Scientist: The target is the preprotein translocase subunit SecB from Thermoanaerobacteraceae.

Target sequence: MEDNYKEMIKNIELVNIYLSKLNCIRTSDHKKLLQGINVNFNHNFELGELRGDNFDCKASFNVKGVKEDIEILEINAEFIATYHLENASNIDKELIDKFVKINLPLNVWPYGRELISSMTVRMGLPPLILSTYKIV

Starting nanobody, numbered sequentially: QVQLQESGGGLVQAGGSLRLSCAASAANFEDYAAGWYRQAPGKERAAAAAAMSDGTIYAADSVKGRFTISRDNAKNTVYLQMNSLKPEDTAVYYCAAAKGSDNWQFYWGQGTQVTVSS

Predicted starting complex, target first:
């Protein structure tokens, strides 16, 4: 498993990352935005479409701002990361699933961090800066 | 708790310049992102320019090339240099500072009026 994974990784190339979905909603009640907000952050990383020697991965980021148990802010974003791997459809699914769990986040997390901070600023709020991705 | 104190607003003729200052009362202000926001009459508060703690700069399209944000962490101060001012820049300008992720802390100043006459 580990040697096969390392060999697969040597042959995978990131070809593209693009934003496929974005939804940003914010309360119009400015009084709820005068001080800090509790944030629930969720993410999801999954395998998408296989297309010959390319495969897509989906990276979803969801931020919900909550004040007094009421949702006052939401950001939903989905990125598509396209990878090249010769004969991707023939690769052991266990190896691809490990890649999605371990390596994909390393590539896409900075994109989610940047988007969320820039969107909160564009939404008239101070920037929300997510923590770096941690492997534990 | 962080307190922010703006200064430097006032009346200026179109084409003129102003420099806004925002003094922060926080230890370790360098850990905060900071920015300038403005609220024109009848409109919602919107970002003008923001400086992240890592040096990244954001500026709204309407002020790009005219407004420059800078910060002096030794003085716990954020500045907004506003050049080539237009009447549409008339607004109350607010300083803001932010820190954190799961517990997103942010603070606003009381605002300083900028009025640009034609």
């Amino acid at each position: 498993m580990e040697d096969n994974y390392k060999e697969m990784i040597k042959n995978i190339e990131l070809v593209n990352i693009y934003l496929s979905k974005l939804n940003c909603i914010r309360t119009s009640d400015h009084k709820k935005l005068l001080q800090g907000i509790n944030v629930n952050f969720n993410h999801n990383f999954e395998l998408g479409e296989l297309r010959g020697d390319n495969f897509d991965c989906k990276a979803s980021f969801n931020v919900k701002g909550v004040k007094e148990d009421i949702e006052i802010l939401e950001i939903n974003a989905e990125f598509i990361a396209t990878y090249h791997l010769e004969n991707a459809s023939n690769i052991d699914k266990e190896l691809i699933d490990k890649f999605v769990k371990i390596n994909l986040p390393l590539n896409v997390w900075p994109y989610g961090r940047e988007l969320i901070s820039s969107m909160t600023v564009r939404m008239g709020l101070p920037p929300l800066i997510l923590s770096t991705y941690k492997i534990v | 708790q962080v307190q922010l104190q703006e200064s430097g607003g006032g009346l200026v003729q179109a084409g003129g310049s102003l420099r806004l200052s925002c003094a922060a009362s926080a230890a370790n202000f360098e850990d905060y992102a900071a920015g300038w926001y403005r609220q024109a009459p009848g409109k919602e508060r919107a970002a003008a320019a923001a400086a992240m703690s890592d040096g990244t700069i954001y500026a709204a399209d309407s002020v790009k090339g005219r407004f420059t944000i800078s910060r002096d962490n030794a003085k716990n101060t954020v500045y907004l240099q506003m050049n080539s001012l237009k009447p549409e820049d008339t607004a109350v300008y607010y300083c803001a500072a932010a820190k954190g992720s799961d517990n997103w802390q942010f603070y606003w100043g009381q605002g300083t009026q900028v009025t640009v006459s034609s």

All the structures and binding changes here come from computation rather than measurement.

True or false: S101R is predicted to boost the binder's affinity for the target.

Colleague: False; predicted affinity goes down. The binder's S101, in CDR3, only grazes the target's V39 and L128 through S131. Arginine rests against L130 and S131 and hydrogen-bonds to the latter, but a charged group is probably a poor match for this largely hydrophobic patch. The starting design remains the parent sequence.

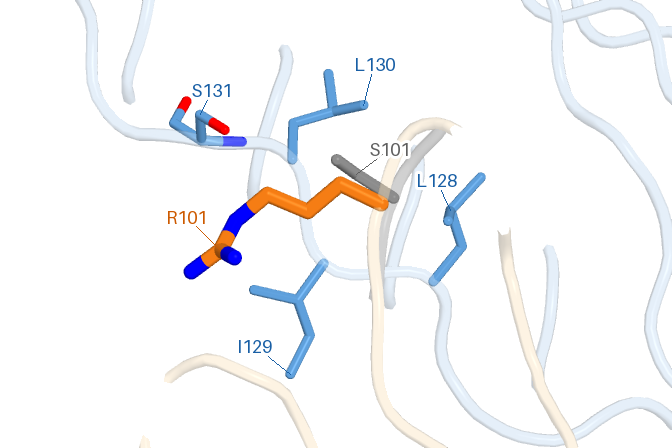
S101R beside the target's L128 through S131, with the old side chain in gray, the new one in orange and target residues in blue. Only one of the repeated predictions is pictured each time, with dashes for its possible hydrogen bonds; the discussion ignores those that don't recur across predictions.

Scientist: Is Y58D+A98L bad news for predicted binding?

Colleague: Yes, very bad news. In the parent sequence, Y58 in CDR2 lies against the target's helical V121 and R122, and A98 in CDR3 touches its P126. The variant has no reliable modelled placement. Losing the aromatic ring or crowding the proline could each be responsible, and the pair is dropped.

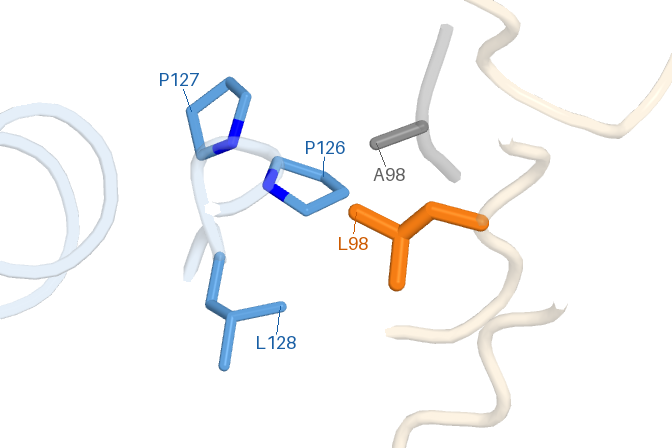
A98L with the target's P126, P127 and L128.

Scientist: Does S101F+D102F reduce predicted affinity?

Colleague: No, it seems to increase. Where serine makes only light contact, F101 settles against the target's V39, F41, L128, I129 and L130, plausibly burying that greasy surface. F102 keeps the backbone hydrogen bond that aspartate makes to the target's V39. The binder's W104 loses a hydrogen bond to the target's P127 backbone, while its M52 and F106 gain contacts. This round cannot divide the credit, and both swaps enter the parent sequence.

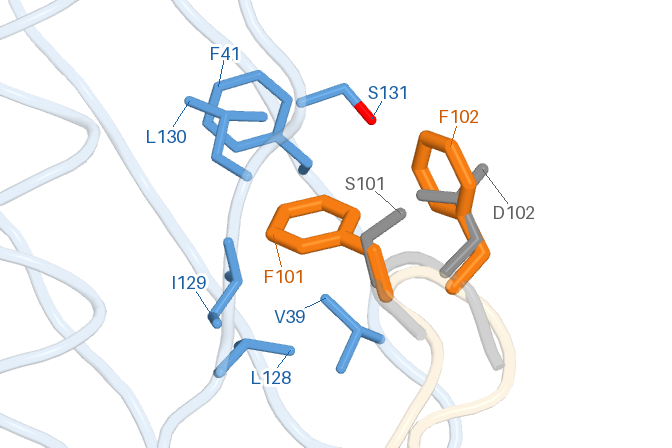
S101F+D102F with the target's V39, F41 and L128 through S131.

Scientist: How does Q105V stack up against the parent sequence on binding?

Colleague: Roughly level, by prediction. Glutamine and valine alike just brush the target's G36, so this CDR3 side chain seems to contribute little. The binder's W104 regains its hydrogen bond and its M52 leaves the target's S117, with no net benefit. Q105 stays.

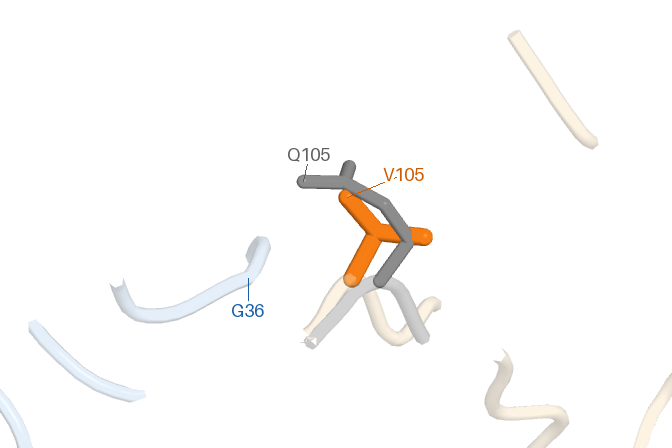
Q105V next to the target's G36.

Scientist: Is D54L+F101L+N103F expected to bind less or more avidly than the parent sequence?

Colleague: Far less avidly. D54 in CDR2 forms a salt bridge with the target's R113, whereas leucine finds no stable partner. L101 only skims the patch that phenylalanine covers. F103 does make fuller contact than asparagine, with the target's G36, I37 and N38, but apparently cannot offset the losses. None of these is kept.

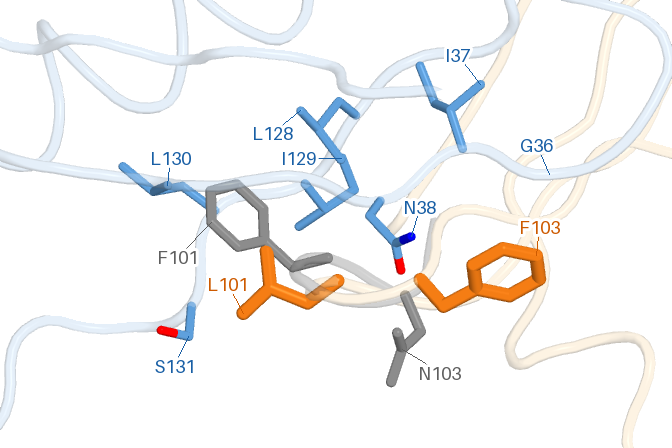
F101L+N103F with the target's G36 through N38 and L128 through S131.

Scientist: Pick the word for F101T's predicted binding: stronger or weaker?

Colleague: Weaker, by a wide margin. Threonine touches the target's L130 and hydrogen-bonds to its I129 backbone, but gives up the ring's packing against V39, F41 and L128. Since this is a lone swap, it is good evidence that hydrophobic coverage matters more here than an added hydrogen bond. F101 stays.

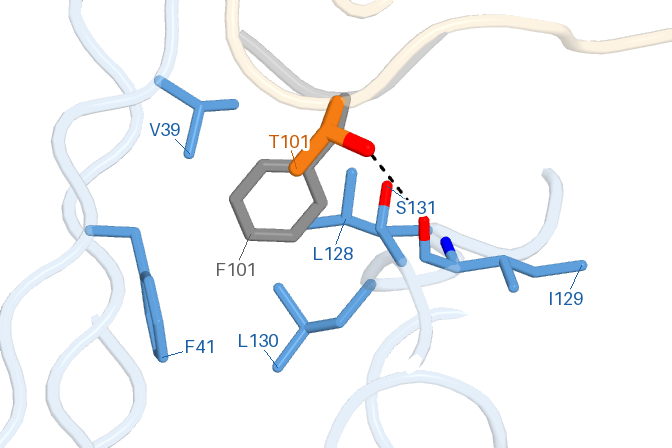
F101T with the target's V39, F41 and L128 through S131.

Scientist: True or false: A96P+F101M+F106Y would raise the modelled affinity.

Colleague: False; it falls steeply. In CDR3, P96 sits closer to the target's P126 than alanine does, but M101 holds only F41 and L130 of the hydrophobic patch. Y106 adds hydrogen bonds to the backbone of the target's L33 and Q35 while losing phenylalanine's contacts with L34 and I37. The binder's D54 also ends up near the target's like-charged E114. Any of these might hurt, and the parent sequence stands.

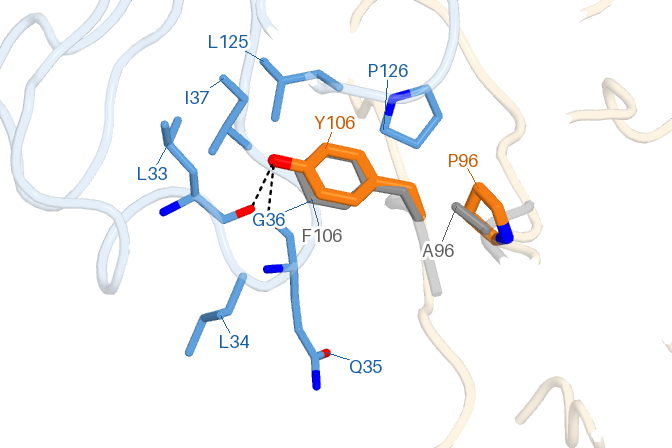
F106Y+A96P with the target's L33 through I37, L125 and P126.

Scientist: Do the predictions make S53R+F101Y+F106L bad news for binding?

Colleague: Yes, severely so. No trustworthy complex emerges, leaving no new contacts to read. In the parent sequence, S53 in CDR2 grazes the target's I129, F101 covers its patch, and F106 bridges the target's L33 through I37 and its L125 and P126. Disturbing both rings at once may be too much, though the arginine could also contribute. All are discarded.

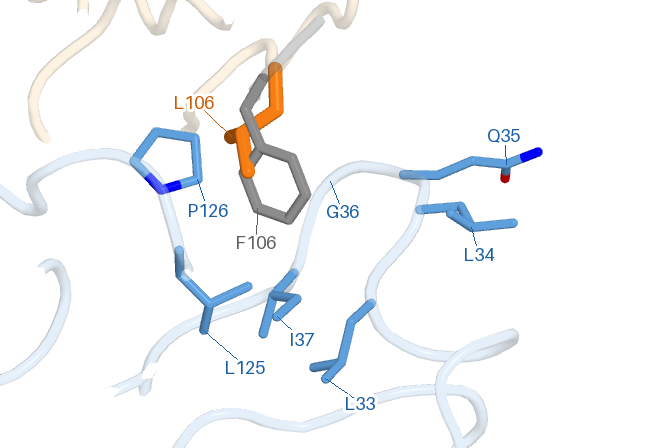
F106L, with the variant laid onto the parent sequence's pose, beside the target's L33 through I37, L125 and P126.

Scientist: Does A34V+G55R+A98S lower the expected affinity?

Colleague: No, it appears to rise. S98 preserves alanine's contact with the target's P126 and adds a hydrogen bond to the P127 backbone, something a small hydroxyl group is well suited to do. The binder's V34, in CDR1, now just reaches P127, while R55 in CDR2, like the glycine before it, has no lasting target contact. The binder's I57 and A96 also settle against those prolines as its M52 leaves P127. The serine is a tempting explanation, but is not isolated. All three join the parent sequence.

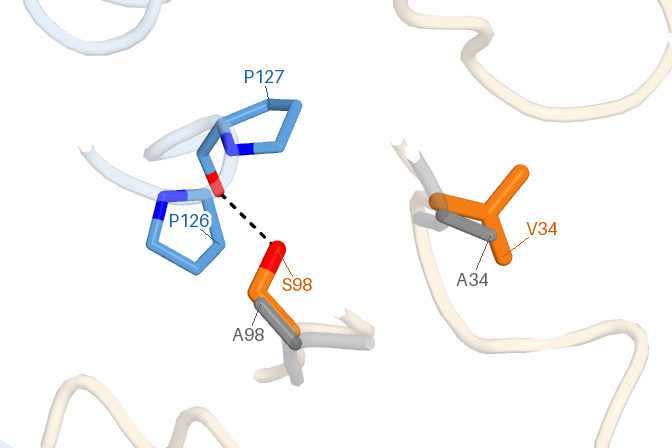
A98S+A34V with the target's P126 and P127.

Scientist: Where does A96L+F106G stand against the parent sequence?

Colleague: Far behind it in predicted binding. L96 touches the target's P126 just as alanine does. Glycine, however, removes the ring that lies across the target's L33, Q35, G36, I37, L125 and P126, leaving only faint contact. That emptied space is the likelier cause, and neither swap is kept.

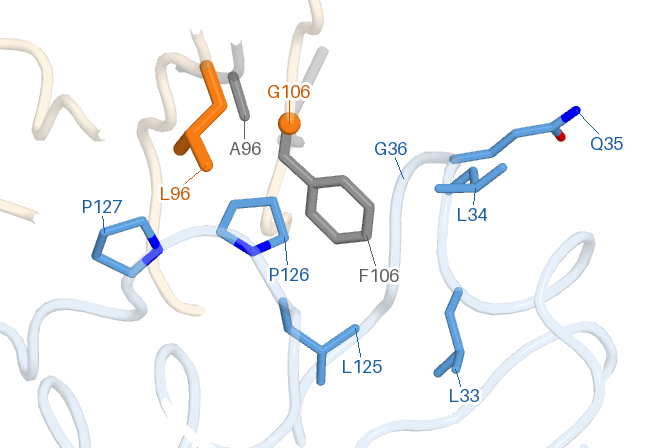
F106G+A96L with the target's L33 through G36 and L125 through P127.

Scientist: Should I57V+F101Y bind less or more avidly?

Colleague: Much less avidly, the prediction says. Shortening I57 in CDR2 loses its contact with the target's P127. Y101 merely skirts the patch and no longer packs against the target's F41 or L130. Its hydroxyl may be hard to bury there, which suggests that an aromatic ring alone is not enough, although the valine may share the blame. The parent sequence is unchanged.

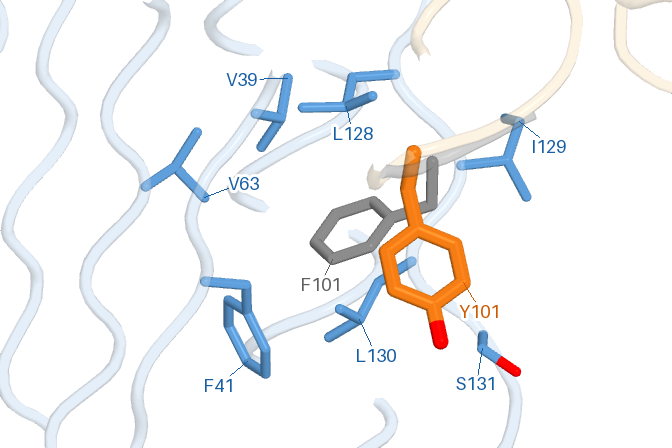
F101Y with the target's V39, F41, V63 and L128 through S131.

Scientist: Stronger or weaker for V34T+F101N+W104L?

Colleague: Predicted to be far weaker, with no dependable binding geometry. In the parent sequence, W104 in CDR3 nestles among the target's I37, V39, L73, T120, L125, P127 and L128, and shares a backbone hydrogen bond with I37. Leucine probably cannot fill that space, and asparagine puts a polar group in place of F101. The binder's V34 has little target contact to lose, but the effects cannot be separated. All are rejected.

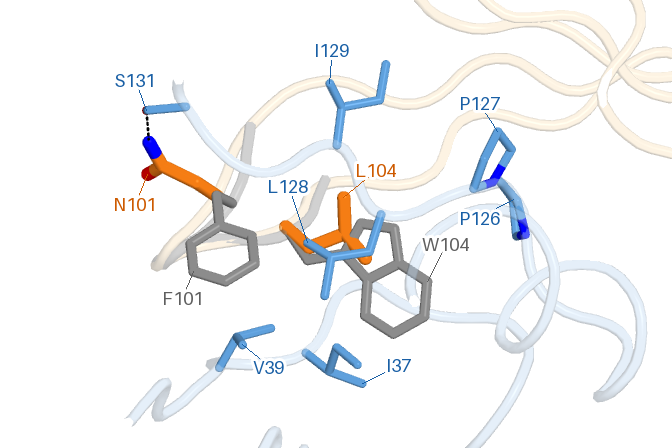
W104L+F101N with the target's I37, V39, P126 through I129 and S131.

Scientist: True or false: S98A+F101S+F102D improves predicted affinity.

Colleague: False; it drops sharply. These swaps restore the starting residues. A98 loses the hydrogen bond to the target's P127, and S101 again only grazes the hydrophobic patch. D102 retains the backbone bond to the target's V39, so that bond tolerates either side chain. The result fits the earlier gains, and the parent sequence holds.

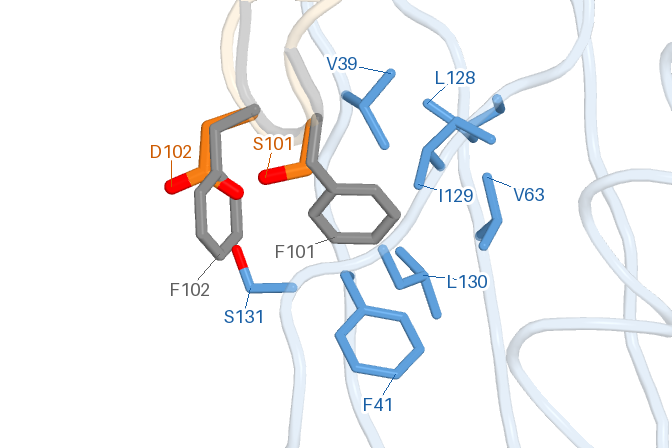
F101S+F102D with the target's V39, F41, V63 and L128 through S131.

Scientist: Is A33L bad news for modelled binding?

Colleague: Yes, and the loss is large. At this CDR1 position, leucine touches the same target residues as alanine, P127 and I129. However, the binder's W104 loses contact with P127 and its A96 with P126. I infer that the extra bulk disturbs a snug fit around those prolines, despite small gains elsewhere. The alanine stays.

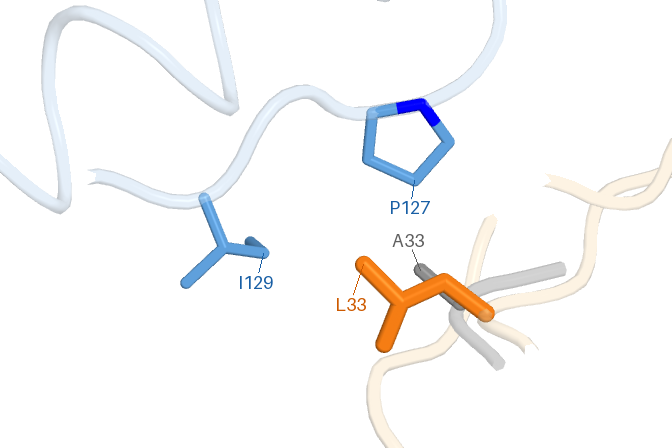
The binder's A33L with the target's P127 and I129.

Scientist: Does I57H+G100I+F101G reduce the computed affinity?

Colleague: Yes, it seems to decrease. H57 loses the target's P127, and G101 exchanges the ring's packing for a backbone hydrogen bond with the target's I129. In CDR3, I100 leans on I129 more fully than glycine does. The binder's F102 gives up its bond to the target's V39 and now meets F41 and L130. That partial substitution may explain why the loss is milder than with F101T. None is carried forward.

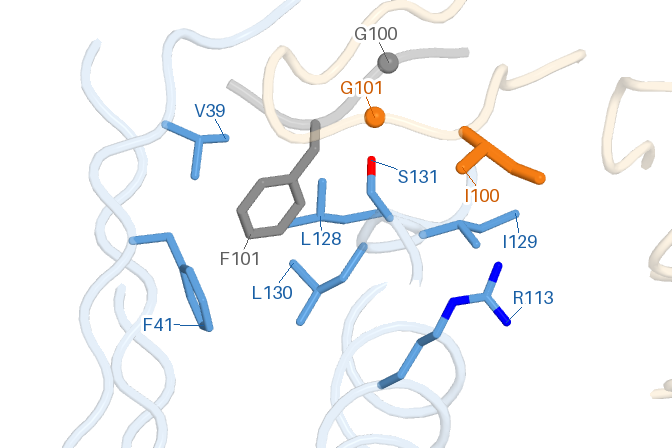
F101G+G100I with the target's V39, F41, R113 and L128 through S131.

Scientist: How does M52Y compare with the parent sequence?

Colleague: It comes out ahead on predicted binding. By now, M52 in CDR2 rests against the target's I129, and tyrosine does the same, while the binder's F101 regains its own contact with I129. A broad, rigid ring may support that residue better than flexible methionine, though the contacts explain the gain only in part. Y52 enters the parent sequence.

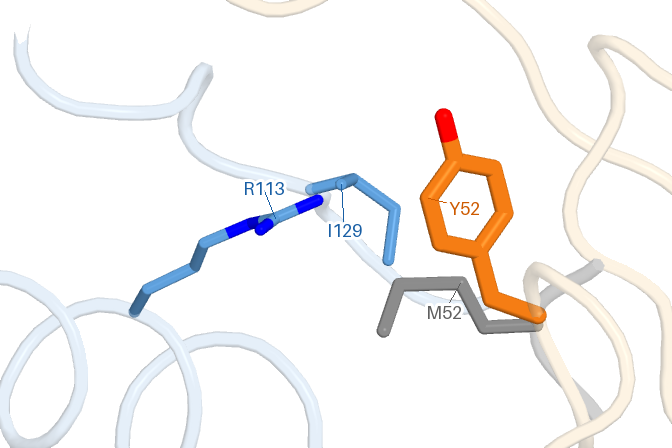
M52Y with the target's R113 and I129.

Scientist: Is A97P predicted to bind less or more avidly?

Colleague: About equally avidly. Both residues at this CDR3 position scarcely reach the target's P126. The binder's W108 gains contacts with the target's L33 and L34, while its F101 loses I129 and its F106 loses L125, so the shifts may cancel. A97 stays.

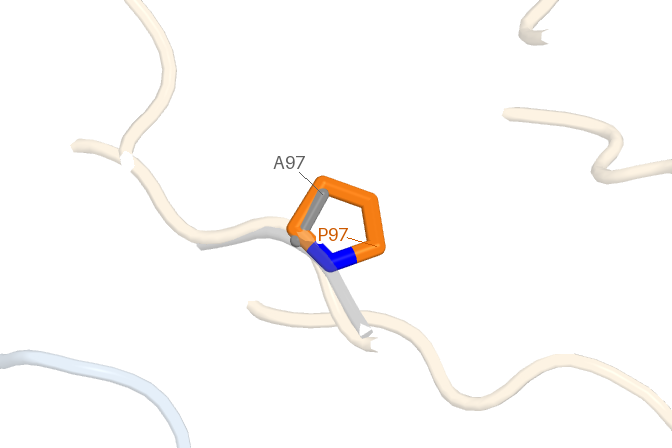
A97P, with no target residue near enough to be drawn.

Scientist: Which design is best overall?

Colleague: The one carrying A34V+M52Y+G55R+A98S+S101F+D102F. It has a confidently modelled interface and is predicted to bind far better than the starting design.

Its sequence is: QVQLQESGGGLVQAGGSLRLSCAASAANFEDYAVGWYRQAPGKERAAAAAAYSDRTIYAADSVKGRFTISRDNAKNTVYLQMNSLKPEDTAVYYCAASKGFFNWQFYWGQGTQVTVSS

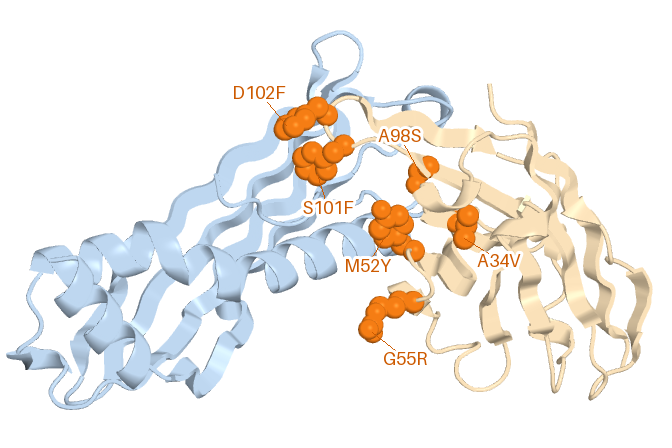
The whole final complex, with the target in pale blue, the binder in pale orange and the side chains that differ from the start as orange spheres.

Scientist: What does this target want from a binder?

Colleague: The predictions favor large hydrophobic rings in CDR3: F101 over the target's V39, F41 and L128 through L130, W104 among its I37, V39, L125 and neighbors, and F106 between its L33 through I37 stretch and P126. The evidence is most direct for F101, since the other two are only ever swapped in combination. Binder positions 102 and 104 also supply backbone hydrogen bonds.

Around the target's P126, P127 and I129, the predictions favor a small A33, a tyrosine at 52 and, less certainly, S98 and I57. The binder's Y58 covers the target's V121 and R122. In the framework, the untested Y37 and E44 provide a hydrogen bond to the target's L125 backbone and a salt bridge to its R26. Positions 97 and 105 tolerate the swaps tried.

The things to avoid are bulk at binder position 33, charged or polar side chains at 101, and shrinking the CDR3 rings. Extra hydrogen bonds are not predicted to make up for lost hydrophobic packing.